The surface this binder covered on the Mini-circle protein of Actinomycetes consisted mostly of loops, with a few helical residues alongside, and it mixed exposed prolines and aliphatic side chains with acidic ones. Every structure and effect on binding described here was computed, and none was measured.

Target: MSSNSTSSPAREWPAPAADDELRLLTDFLTFLRLTAVSKVEGLSFEQASAAPIPTSPVVTALGVLRHLTAVERWWLSIESGGVELPSLWGADADASWLLHDGDTVESVIAEYRAEWELSAKALAGLRPDDRTRGDHQDNGRTVRWVLAHLVQETGRHVGHLDLLRELADGTKGE

Starting design, a 77-residue minibinder: HRMTVREELLERARSPRSQLRFARGSSEERLSAYERLFERIFRKIEEAAKKLGDEELMREVEEAREDIMRRVRELRE

This is the structural model for those sequences.
Amino acid sequence: MSSNSTSSPAREWPAPAADDELRLLTDFLTFLRLTAVSKVEGLSFEQASAAPIPTSPVVTALGVLRHLTAVERWWLSIESGGVELPSLWGADADASWLLHDGDTVESVIAEYRAEWELSAKALAGLRPDDRTRGDHQDNGRTVRWVLAHLVQETGRHVGHLDLLRELADGTKGE
Amino acid sequence: HRMTVREELLERARSPRSQLRFARGSSEERLSAYERLFERIFRKIEEAAKKLGDEELMREVEEAREDIMRRVRELRE
Repeated sequence: MSSNSTSSPAREWPAPAADDELRLLTDFLTFLRLTAVSKVEGLSFEQASAAPIPTSPVVTALGVLRHLTAVERWWLSIESGGVELPSLWGADADASWLLHDGDTVESVIAEYRAEWELSAKALAGLRPDDRTRGDHQDNGRTVRWVLAHLVQETGRHVGHLDLLRELADGTKGE
Repeated sequence: HRMTVREELLERARSPRSQLRFARGSSEERLSAYERLFERIFRKIEEAAKKLGDEELMREVEEAREDIMRRVRELRE
């Protein structure tokens, strides 16, 4: 049994008639998350850790997934939900791109998938109009704002993964 | 167990060392990019440690920075 149809959502565009804002935003985020994983799955570690832009040595397929994991931790669990979890970047978000000893393609993907579950728990009971609950209050963002930001940021980094994957093995597509 | 701010900063100060294990064979351009990134990371950690008033943490971060820069030099050689 290699199918994931019973253990994860299918990678589909949100329903065209969707009119619930929270569902629409989270469905687009889910689509992009699954796309990100699909671009990294199947690469060897050498391919997934390759940094083809010399001036940006941490821009690797694995670095993108680690960064996206940290971005979700910060915006959904810590800021939106007020959940007390460690950030995954300390004082500087750029540190989230770094690879760690023992990383594998599978472990980095699994960590990203595990973050989706933490994100879902943090969002439980929240509505788009709610203010974020985190202590790092800056300007009182709404959950709507955070979700829209994540959709755009995840989409931008999936575009990076499109190119990294094509450079690694010629695979194209969205 | 929740990590303290101090523990998070130390963990982040050690991340560049782990990254350099993947940098063997890097071009000079790539090694210079690593240096610039690591300098920025350490500068931010040092600022956070100074804000905490934690002089021992500041020393540990400086030691990590010196170790990292030595390792980059070794990779060039």

The binder's first helix ran from target E84 and P86, past W89, to the loop spanning L98 to D101. Its second helix lay across target P54 to V58 and reached D92, D94 and A95. Each trial altered the working design, meaning the best binder up to that point.

The first trial made R12V/F22L in helix 1, and binding was expected to increase over the start. V12 kept the arginine's contact with target W89 but not G90, while L22 held L99 and let go of F45. Binder R40 also gained a salt bridge to target D92. Smaller side chains may have let the helices settle differently, though neither substitution could be credited alone. Both were kept.

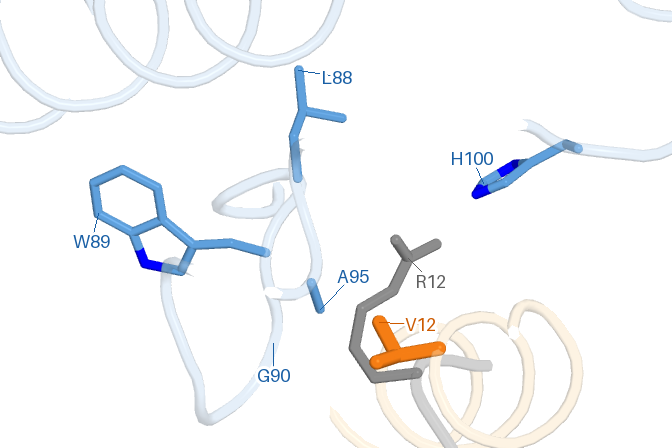
R12V near target W89 and G90, with the old side chain gray, the new one orange and target residues blue. Dashes in these pictures mark polar contacts in a single prediction; the text goes by what most predictions agree on, which may be fewer bonds.

With H1S, computed affinity improved over the working design. The histidine, at the binder's N-terminus, had found no lasting partner, whereas serine lay against target E84 and hydrogen-bonded to it through its own backbone. A small residue perhaps let the main chain approach more closely. S1 was carried forward.

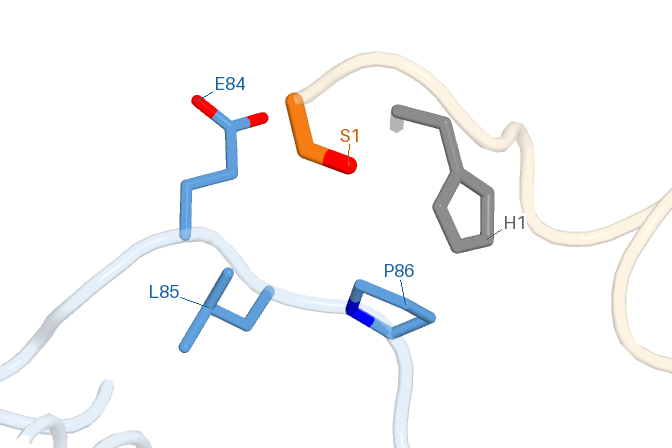
H1S beside target E84, L85 and P86, with the old binder superposed on the new pose.

The R40I/I41A variant was predicted to lose much of its affinity. In helix 2, R40 had formed salt bridges with target D92 and D94, and I41 had rested on A95. The variant could not be placed reliably, but losing both charge pairing and neighboring nonpolar bulk was a plausible cause. It was discarded.

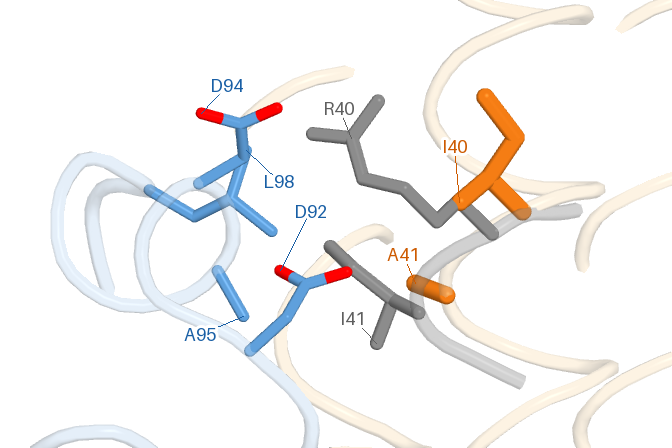
R40I and I41A with target D92, D94 and A95.

Introducing S15G/R30D gave far looser modelled binding, and the pair was dropped. Binder S15 had touched target L98, while R30 had lain on P57 and bonded to the A51 backbone. No dependable structure emerged. Glycine may have destabilized helix 1, and aspartate was probably too short to replace the arginine in helix 2.

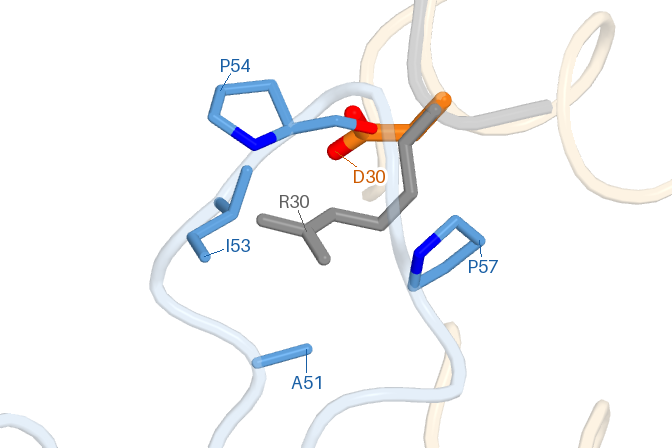
R30D with target A51, P54 and P57.

The P16A/E29V mutant was expected to bind less avidly than the working design. Alanine lost the proline's contact with target L98, and valine reached P54 but no longer T55. Binder M3 and E8 also came away from target P86. New hydrogen bonds elsewhere apparently did not compensate, so neither substitution was retained.

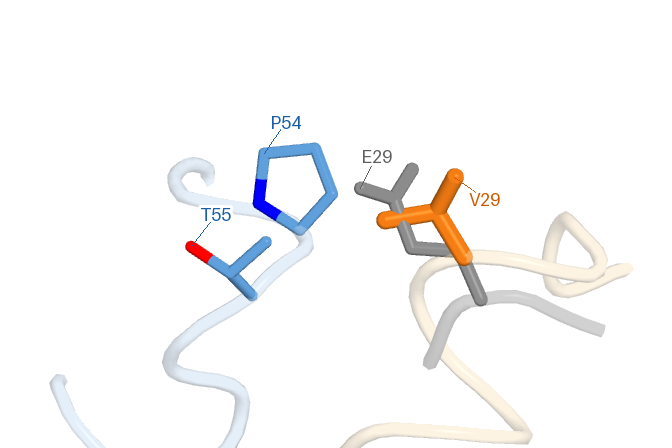
E29V beside target P54 and T55.

With Q19G/K44E in place, predicted engagement of the target was far worse. Binder Q19 had contacted target V58 and L98 and bonded to the L99 backbone, and K44 had sat against A91 and D92. The new arrangement was uncertain, but glycine removed the amide side chain and glutamate probably met repulsion from D92. The working design stood.

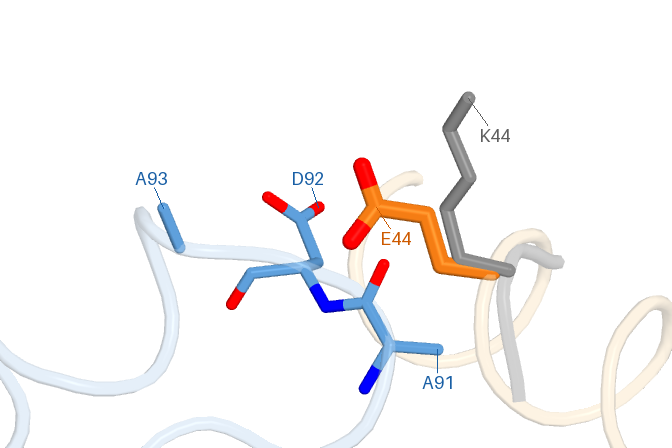
K44E near target A91 and D92, with the variant superposed on the earlier pose.

For S18A alone, binding was expected to decrease. The serine, in helix 1, had touched target H100 and hydrogen-bonded to D101. Alanine contacted both but lacked the hydroxyl, and binder F38 also lost target L98. Either loss could have mattered, and the variant was set aside.

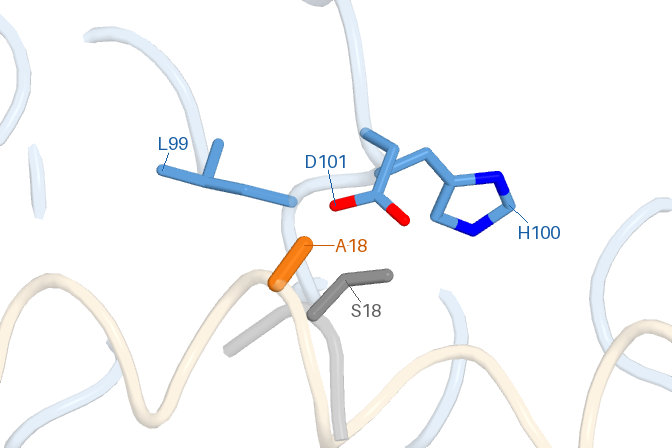
S18A beside target H100 and D101.

In silico, the affinity of T4M/S15A improved over the working design. T4 had made no consistent contact, but the longer methionine reached target E84, L85 and P86. A15 kept L98 and added H100, and alanine generally suits a helix better than serine. These gains seemingly outweighed the contacts lost by binder M3 and F38, and both substitutions were adopted.

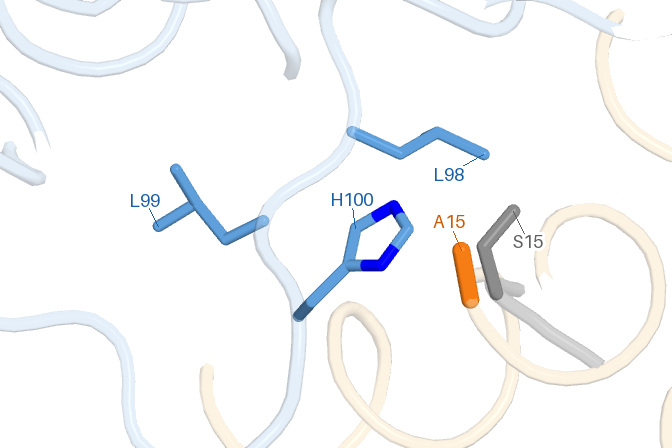
S15A with target L98, L99 and H100.

The M4A/E11S/V12T/R30K variant was predicted to lose affinity and was not kept. A4 gave up the methionine's contacts, T12 moved from target W89 to G90, and binder E8 lost its bond to the target S87 backbone. S11 did bond to target H100, and K30 preserved the A51 bond while adding P54, so the cost may have lain early in helix 1.

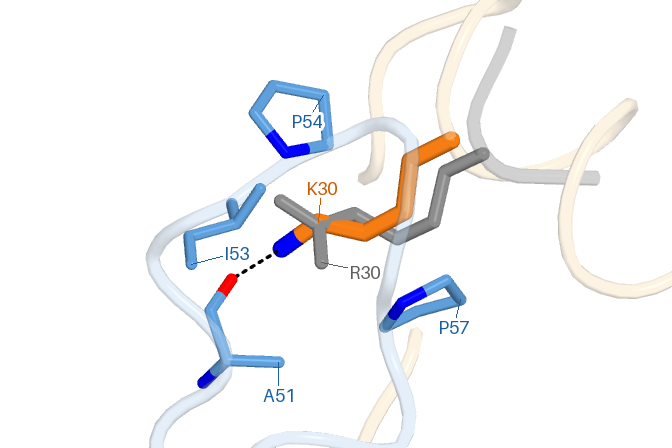
R30K with target A51, P54 and P57.

Introducing E8F/R40I made computed binding much looser. Binder E8 had hydrogen-bonded to target S87, which a phenyl ring cannot do, and isoleucine could not pair with D92 or D94. The variant had no trustworthy placement and was rejected. R40I had now figured in two large losses, although never by itself.

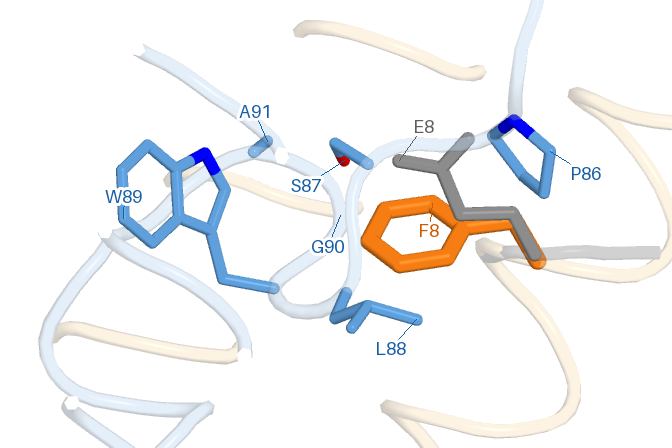
E8F near target P86 and S87, with the variant superposed on the earlier pose.

The E11S/P16M/S18A/R30Q mutant was expected to bind more avidly, and it became the working design. Q30 kept the target A51 backbone bond and P57 contact and added P54. S11 had no regular partner, M16 only grazed L98, and A18 gave up hydrogen bonding to D101. Elsewhere, binder M4 left the target, but E8 bonded to the A91 backbone, F38 regained L98, and K44 formed a salt bridge with D92. Since S18A alone had been unfavorable, its companions or the changed background presumably offset its cost.

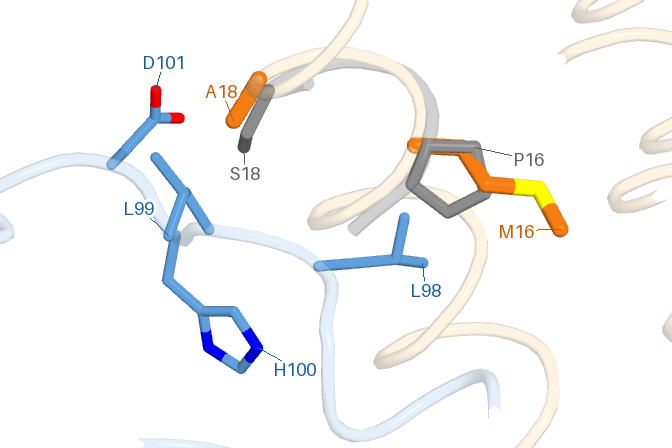
S18A and P16M along target L98 to D101.

With E8K/I41D in place, the target was engaged far worse in the model. K8 still touched target G90 but lost the A91 backbone bond. D41 abandoned A95 and put a negative charge near target D92, which also lost its salt bridge to binder R40. Repulsion there was a likely contributor, and the pair was discarded.

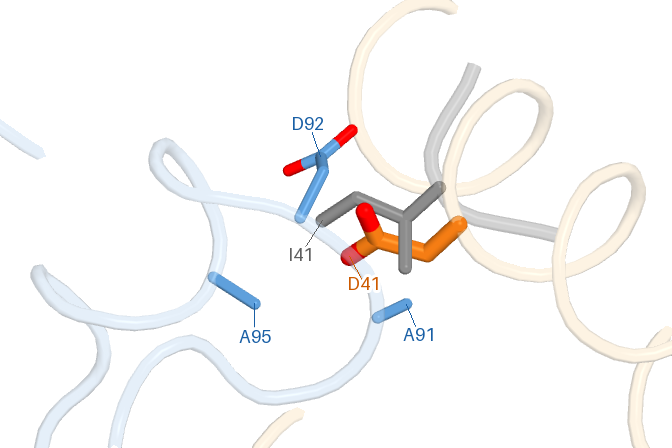
I41D with target A91, D92 and A95.

For E8Q/L22H/Q30R/R76E, binding was expected to decrease. Q8 lost the bond to target A91, the more polar H22 held F45 but not L99, and the restored R30 gave up P54. E76, in helix 3, stayed clear of the target, as the arginine had. Several small losses may have added up, and none of these substitutions was kept.

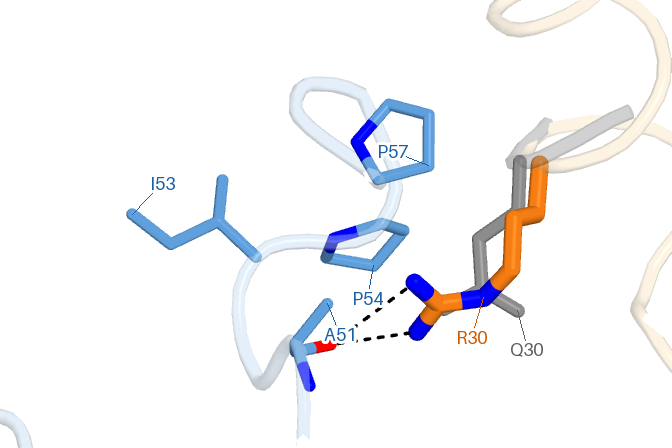
Q30R with target A51, P54 and P57.

The computed affinity of A15R/E29W declined relative to the working design, which was left unchanged. R15 still met target L98 and H100, and W29 still met P54 and T55, so their own contacts did not explain the result. Added bulk may have shifted helix 1, since binder A18 lost target H100 and binder L22 lost L99.

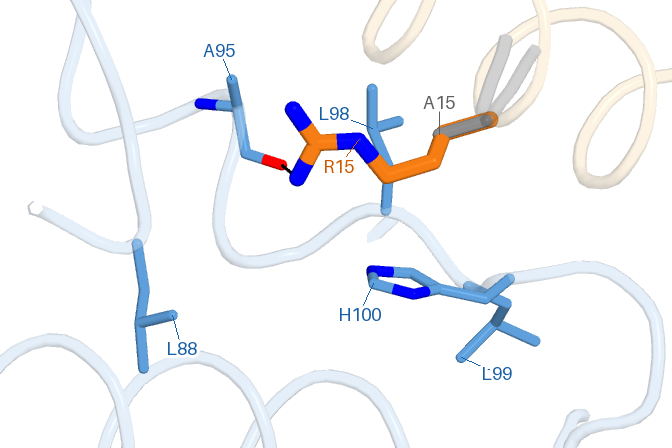
A15R near target L98 and H100.

The L22S/R40E variant was predicted to suffer a large loss of affinity. Serine no longer reached the hydrophobic pair of target F45 and L99, and E40 replaced the salt bridges to D92 and D94 with a like charge near D92. Both looked chemically unfavorable, though their shares could not be separated, and both were dropped.

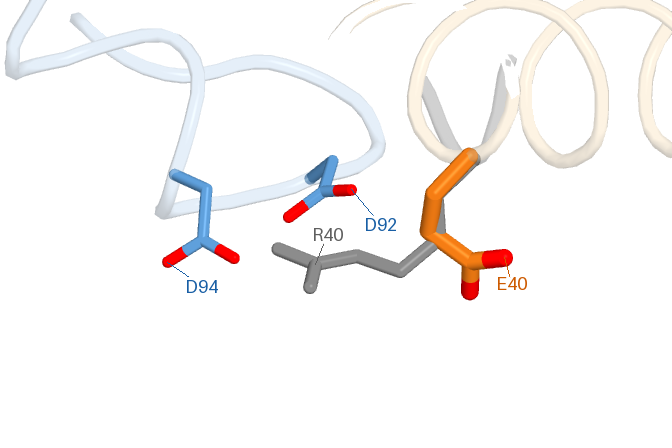
R40E beside target D92 and D94.

Introducing E29H/F38G gave much looser predicted binding. H29 kept target T55 but lost P54, and G38 had no side chain to reach L98. Binder L37 and E8 also lost contacts, although M4 returned to target E84 through P86. A glycine within helix 2 may have disturbed the helix as well as the interface. The variant was rejected.

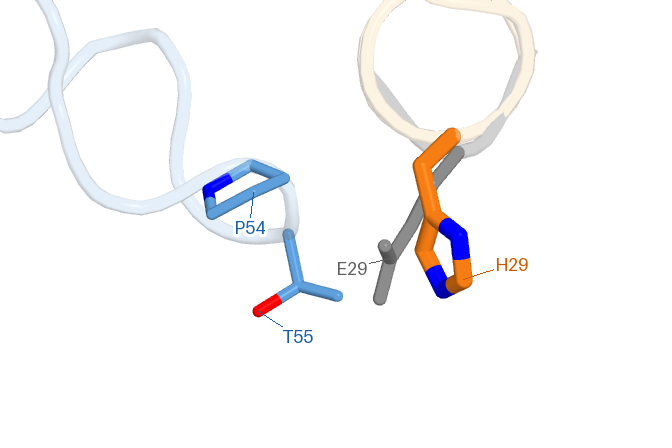
E29H beside target P54 and T55.

The best design overall carried H1S/T4M/E11S/R12V/S15A/P16M/S18A/F22L/R30Q. It was predicted to bind far better than the start, and its interface was modelled with confidence.

Final design: SRMMVREELLSVARAMRAQLRLARGSSEEQLSAYERLFERIFRKIEEAAKKLGDEELMREVEEAREDIMRRVRELRE

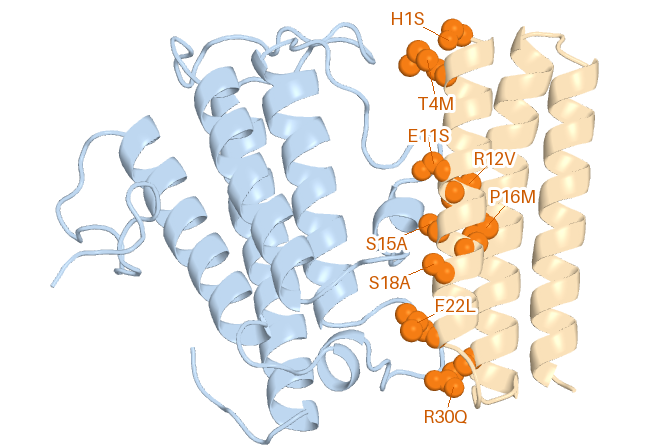
The final complex, with the target pale blue, the binder pale orange and side chains that differ from the start as orange spheres.

The predictions favored positive charge facing target D92 and D94, supplied by binder R40 and K44, with nonpolar I41 against A95. Toward the start of helix 2, they favored a side chain at position 30 able to hydrogen-bond to the target A51 backbone, with E29, A33, Y34 and L37 covering the P54 to V58 loop. Around the target's L98 to D101 loop, the preferred binder had a small A15, the amide of Q19 for the L99 backbone, R21 paired with D101, and hydrophobic L22 and F38. Binder E8 supplied a further bond, to the target A91 backbone.

The changes to avoid, judged mostly from combined substitutions, were acidic residues at binder positions 40, 41 or 44, removal of R40, glycine in the contacting helices, polar residues at 22, and added bulk at 15 and 29.